Side-chain requirements of a minibinder against a conserved cyanobacterial secreted protein

The site on this target, a conserved secreted protein from Cyanophyceae, posed a problem of mixed chemistry. Leucine, valine, phenylalanine and proline lay among arginines and asparagines, across both helix and loop. A binder had to cover the nonpolar groups while leaving the polar ones with partners or access to water.

Target sequence: MNFRSLSAAAALGGASLLSLTAPVQAQAPVPAAQVRALNLARNTAVRENGGLTMYRPQPCMFNTGDGGGECMISNTAQGFTFKFLGGKPGWPENGSNPTTETEIQIAPDGRSVNQIIYNGSPR

Starting binder, 88 residues: QSILDYVYENPEEFEASQIAYKLVENFGKIKDKEKKVKYGEKFLDEILKKMDKNEEFIVKEFLKEIKKYIDKEEYEKLKKKVEEELKK

In silico complex, binder last:
Amino acid sequence: MNFRSLSAAAALGGASLLSLTAPVQAQAPVPAAQVRALNLARNTAVRENGGLTMYRPQPCMFNTGDGGGECMISNTAQGFTFKFLGGKPGWPENGSNPTTETEIQIAPDGRSVNQIIYNGSPR
Amino acid sequence: QSILDYVYENPEEFEASQIAYKLVENFGKIKDKEKKVKYGEKFLDEILKKMDKNEEFIVKEFLKEIKKYIDKEEYEKLKKKVEEELKK
């Protein structure tokens, strides 16, 4: 018998594992709307804070595979809310402190900004 | 190994704005004229391919920044490519 035909649950042990394909559950893809929302929130912050040469958002705002990771603080019927720090280009790798904090809600379809809730010095 | 070399070899690991940031932060450090043009063209192509419509301003800012470091002839070529792509 070919390992391909058995691989369905092989790494996970017994049939109860049909674990309901636990690995697949843990790896569910991020919805496309959330990825659009992350990109829109990131780019809105860049525009609001002086552009590519003056401002760089926190690394989680680039983490599309996790839908923004720790930067996404809420996902409800009203949309996606991101809250993140920012600083001058080179931060945080160069050890400098963040200079900005931004909180933005994006519409549920990921295509428009509902509200820039905060954009200023770190709270 | 330069970060731009890594991005050049592994563009699929990066989103459009990440590529833009890596280039803007490091482009002036490239000494070789031909490498500047090669990397500018490659990264611009990757940004245009990957970007969402809300990211067009990133491409325009990218062009402004690289203009400082490449010959006018090469800059105008890249600018024209961007203008054509943005009309779609």

All structures and binding outcomes described here came from computation, and none from experiment. Each trial mutated the best design so far, called the parent, and was compared with it.

Trial 1 changed E to L at position 15, a binder loop site where the glutamate lay against target T64 and hydrogen bonded to it. The variant was predicted to bind more tightly and became the parent. The leucine gave up the hydrogen bond, but stayed against T64 and also reached target F62. Nonpolar contact with the ring probably outweighed the lost polar interaction.

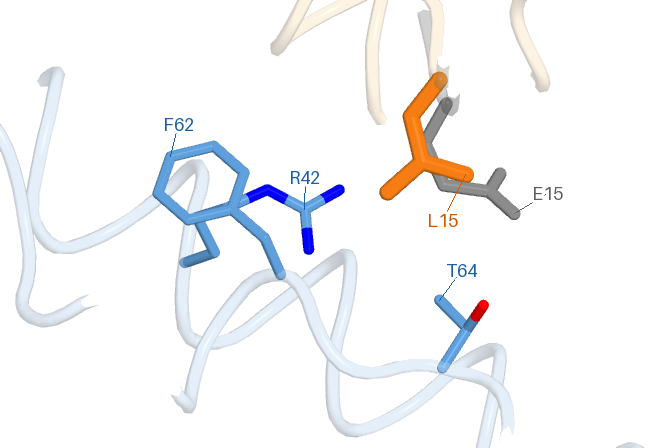
E to L at position 15 with target R42, F62 and T64, showing the old side chain in gray, the new one in orange and target residues in blue. Each close-up shows one of several predicted models, with close polar atoms joined by dashes; the discussion ignores those that don't recur across predictions.

Trial 2 combined E to I at position 55 with E to Q at position 65. Binder E55, in a loop, formed a salt bridge with target R42, while E65 in helix 4 only grazed target T53. The result was a large predicted loss, and the parent was kept. The variant could not be placed reliably on the target. Removal of the salt bridge was the likelier cause, although the mutations were not tested separately.

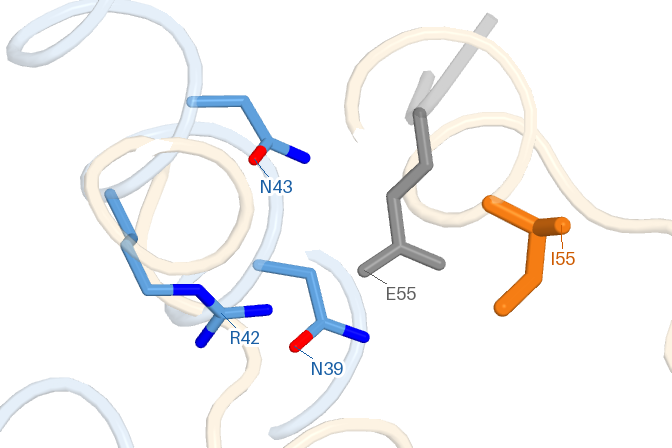
E to I at position 55, overlaid on the parent's pose, with target N39, R42 and N43.

Trial 3 changed Y to L at position 21 in helix 2. The tyrosine nestled among target V46, L52, Y55, R56, P57 and F62 and hydrogen bonded to the Y55 backbone. Predicted binding was much weaker, and the mutation was dropped. Leucine retained only target R56 and F62, and binder E61 lost its packing against target L52. The shorter side chain, lacking a hydroxyl, apparently could neither fill this space nor bond to the backbone.

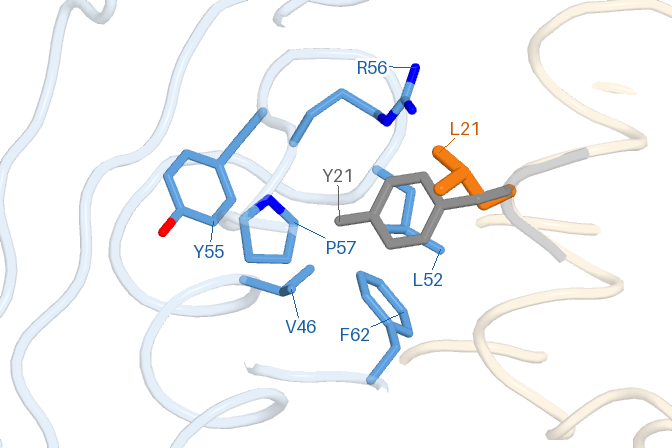
Y to L at position 21, with target V46, L52, Y55, R56, P57 and F62.

In trial 4 the mutation was F to E at position 57 in helix 4, where the ring rested on target N43, V46 and R47. The variant was far inferior by the score and was discarded. No dependable binding arrangement emerged. Despite the nearby arginine, a carboxylate seemed a poor substitute for a broad nonpolar face.

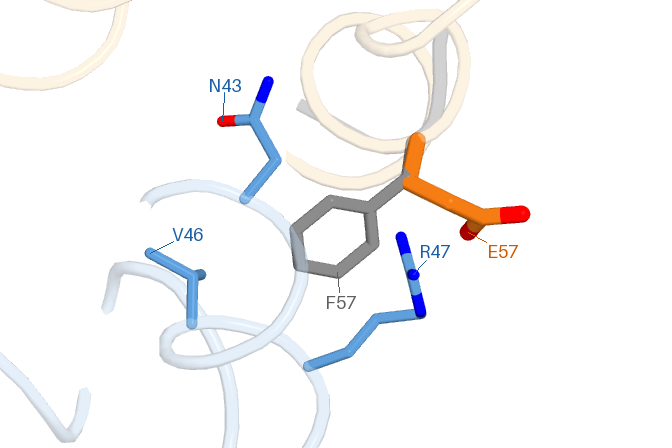
F to E at position 57, with target N43, V46 and R47.

Trial 5 changed N to L at position 54. This binder loop residue touched target L40 and hydrogen bonded to target N43 through both side chain and backbone. The predicted effect was strongly negative, so the parent stood. The variant's placement was uncertain. Leucine resembles asparagine in size, which suggested that the amide's hydrogen bonding, or the loop shape it supported, mattered.

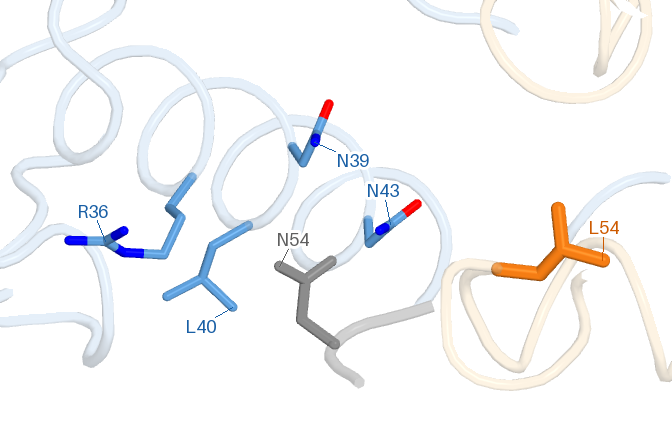
N to L at position 54, overlaid on the parent's pose, with target R36, N39, L40 and N43.

Trial 6 changed D to Q at position 52, where the binder's loop aspartate hydrogen bonded to target N39. This gave a predicted gain and was carried forward with L15. Glutamine packed against N39 in place of the hydrogen bond, and binder Y21 lost contact with target V46. A longer, neutral side chain may have suited N39, but the contacts did not clearly explain the gain.

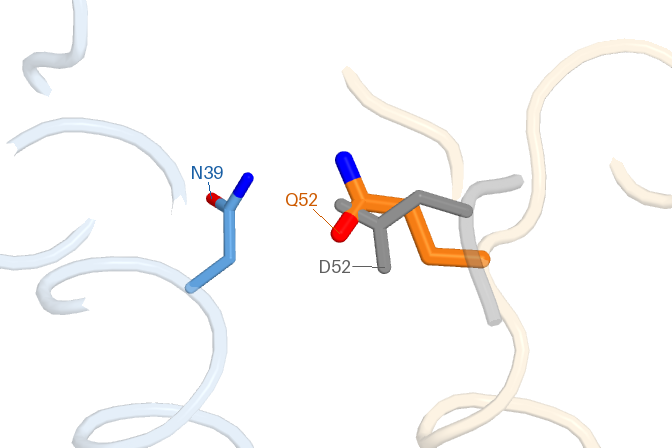
D to Q at position 52, with target N39.

Trial 7 paired L to I at position 23 in helix 2 with E to K at position 56 in helix 4. Neither original residue touched the target consistently. The variant was predicted to bind far more weakly and was set aside. It had no reliable pose, and direct contacts offered no explanation. Altered helix packing was one possibility, and added positive charge near an arginine-bearing site was another.

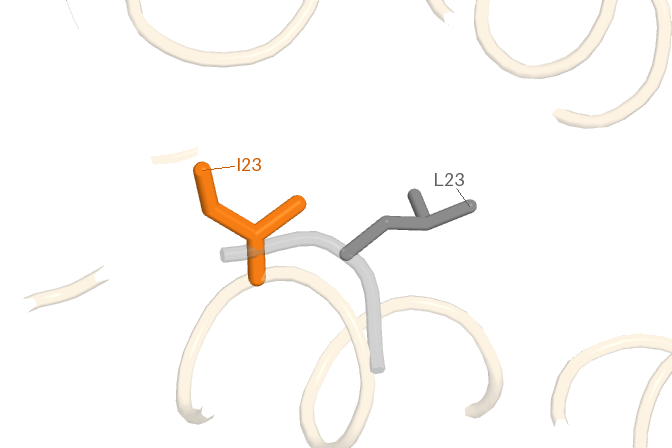
L to I at position 23, overlaid on the parent's pose, with no target residue near enough to draw.

Trial 8 changed F to I at position 62 in the binder's helix 4, where the ring just brushed target L52. Predicted binding was essentially unchanged, and the parent was retained. Isoleucine packed against L52 and binder V24 gained contact with target T53, but binder E25 lost its contact with target P89 and its hydrogen bond to the target G90 backbone. These changes may have cancelled out.

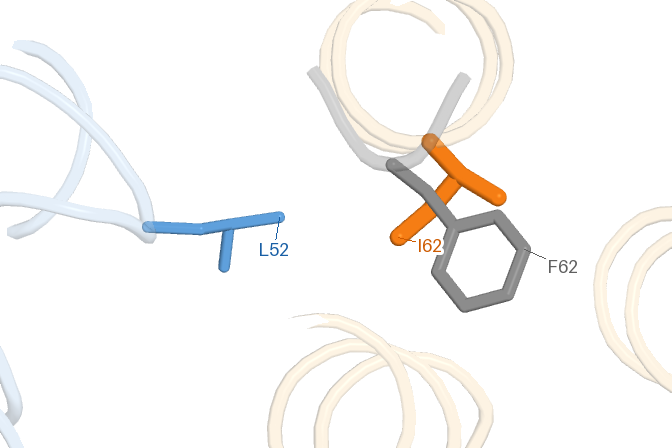
F to I at binder position 62, with target L52.

Trial 9 changed F to V at position 57, replacing the ring that covered target N43, V46 and R47. A large predicted loss followed, and phenylalanine stayed. The complex could not be modelled with confidence. Nonpolar character alone appeared insufficient, perhaps because valine lacks the ring's reach.

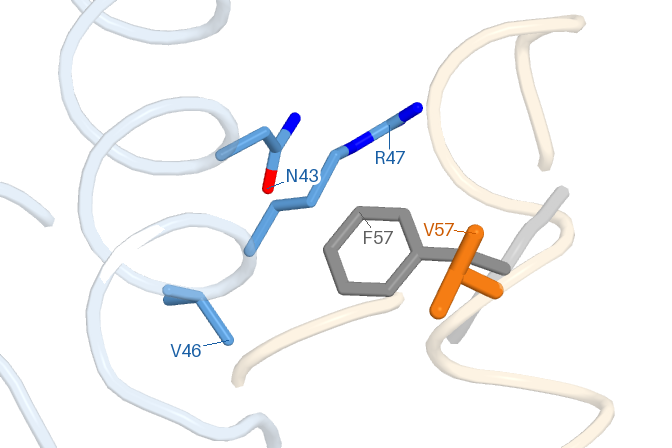
F to V at position 57, overlaid on the parent's pose, with target N43, V46 and R47.

Trial 10 changed F to N at position 57, facing the same stretch of target helix. Predicted binding was much weaker, and the parent was unchanged. Asparagine made no lasting target contact, and the binder shifted. Binder E25 lost its salt bridge to target R56 and its contact with target P89, while binder N54 lost its hydrogen bond to target N43. The ring therefore seemed to help position the wider interface.

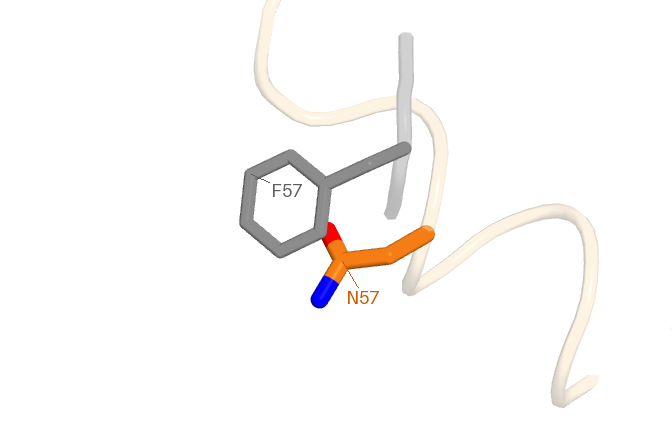
F to N at position 57, with the parent overlaid on the variant's pose and no target residue near enough to draw.

Trial 11 combined L to I at position 23 with F to I at position 62. Binder L23 had no persistent target contact, and binder F62 lay at the edge of target L52. The variant was superior by the score, and both mutations joined L15 and Q52 in the parent. Binder I62 packed against target L52, while I23 remained off the interface. Because I62 alone had been neutral on the same parent, I23 evidently contributed in its company, possibly by adjusting how the helices fitted together. This also cast suspicion on the lysine in trial 7, without isolating it.

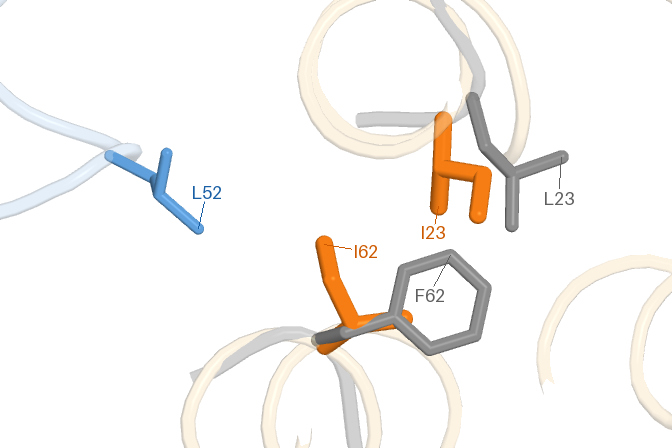
F to I at binder position 62 and L to I at position 23, with target L52.

Trial 12 changed F to A at position 57, where the new parent's ring still lay on target N43, V46 and R47. The predicted effect was strongly negative, and the mutation was not kept. No trustworthy pose was found. A methyl group presumably left this surface uncovered, consistent with the losses for glutamate, valine and asparagine.

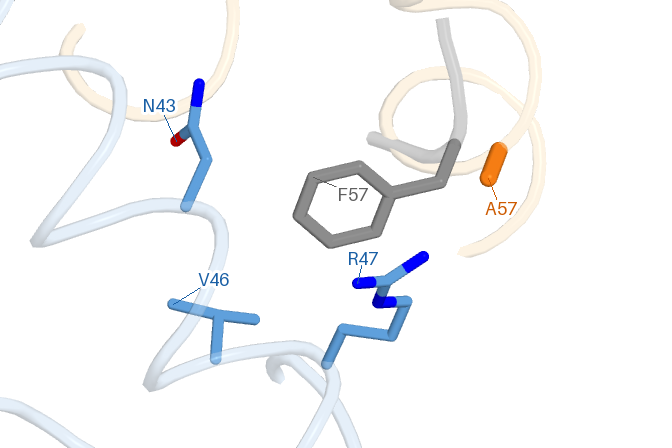
F to A at position 57, with target N43, V46 and R47.

Trial 13 joined Q to I at position 18 with Q to H at position 52. Binder Q18 in helix 2 leaned on target F62, and binder Q52 on target N39. The variant was far inferior by the score, so both glutamines stayed. Its binding geometry was unresolved. Either replacement might have fitted less well than a flexible glutamine, and the loss could not be assigned to one.

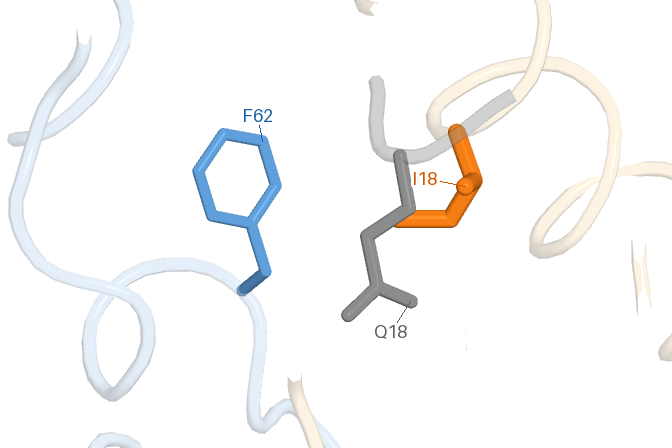
Q to I at position 18, with target F62.

Trial 14 changed N to A at position 54. In this parent the asparagine touched target L40, hydrogen bonded to target N43 and made a backbone hydrogen bond with target R47. The variant was predicted to bind much more weakly and was dropped. It lacked a well-defined placement. Losses with both alanine and leucine pointed to the missing amide more than to size.

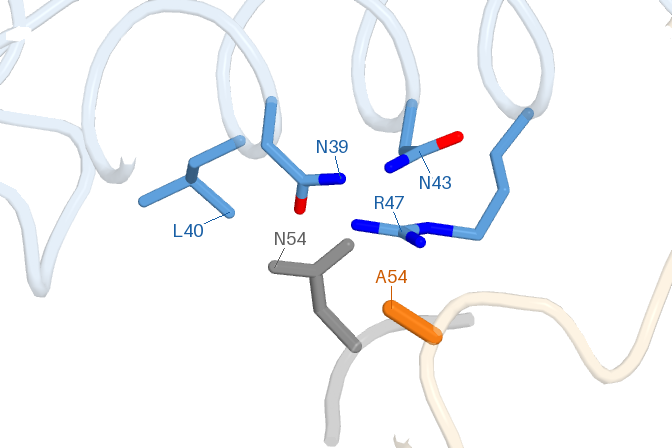
N to A at position 54, overlaid on the parent's pose, with target N39, L40, N43 and R47.

Trial 15 combined Q to D at position 52 with N to I at position 54, altering the binder loop that met target N39, L40, N43 and R47. The predicted loss was large, and neither mutation was retained. No reliable complex was obtained. Aspartate had supported a defined pose in earlier parents, so loss of the asparagine was the more plausible main cause, though it was not isolated here.

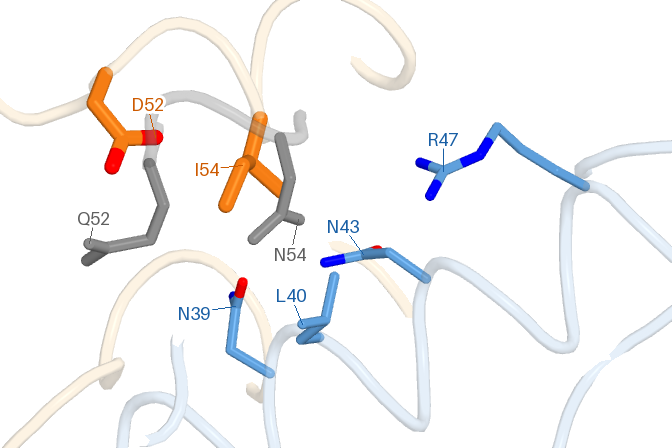
N to I at position 54 and Q to D at position 52, overlaid on the parent's pose, with target N39, L40, N43 and R47.

Trial 16 changed Q to V at position 18, where the glutamine lay against target F62. Predicted binding was far weaker, and the parent was kept. The variant could not be positioned with confidence. Valine, like the isoleucine of trial 13, branches close to the backbone and has no amide, so it may have strained helix 2 or fitted poorly against the target ring.

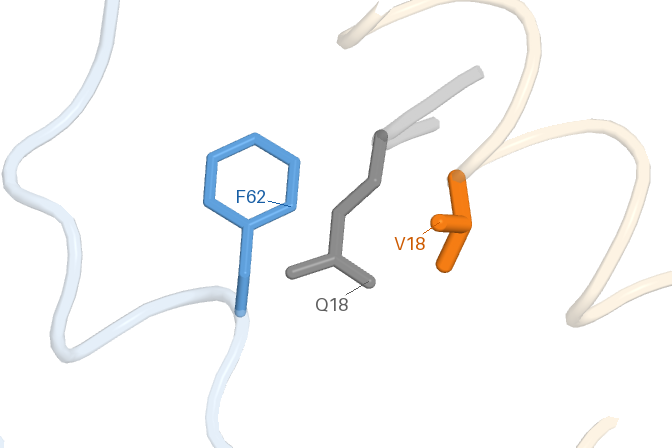
Q to V at position 18, with target F62.

The best design overall came from trial 11. It carried E to L at position 15, L to I at position 23, D to Q at position 52 and F to I at position 62. It was predicted to bind much more tightly than the starting design, with a confidently modelled interface.

Final binder sequence: QSILDYVYENPEEFLASQIAYKIVENFGKIKDKEKKVKYGEKFLDEILKKMQKNEEFIVKEILKEIKKYIDKEEYEKLKKKVEEELKK

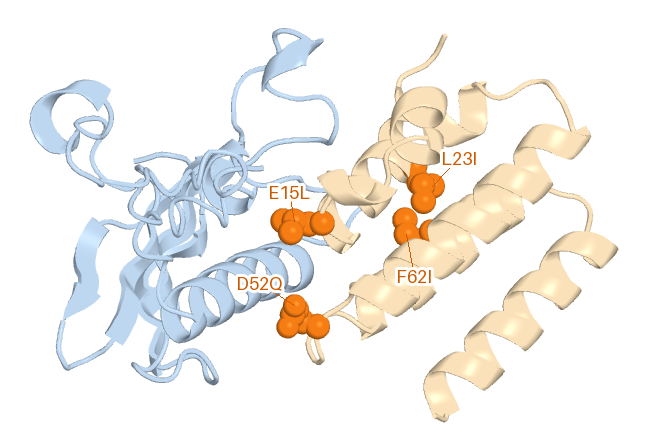
The whole final complex, with the target in pale blue, the binder in pale orange and side chains that differ from the start as orange spheres.

Taken together, the predictions favored aromatic anchors supported by specific polar contacts. Binder Y21 spanned target L52, Y55, R56, P57 and F62 while bonding to the Y55 backbone, and binder F57 covered target N43, V46 and R47. The favored polar residues were binder N54 against target N43, binder Q18 against target F62 and, on the evidence of a paired mutation, an acidic E55 opposite target R42. Binder S17, E25 and E61 also made polar contacts, with target R42, R56 and the L52 backbone respectively, but were never varied.

Around this core, the predictions favored a nonpolar leucine at binder position 15 beside target F62 and T64, a neutral glutamine at position 52 beside target N39, and isoleucines at positions 23 and 62 together. They argued against smaller, nonaromatic side chains at positions 21 and 57, nonpolar replacements at position 54 and probably 55, and valine or possibly isoleucine at position 18.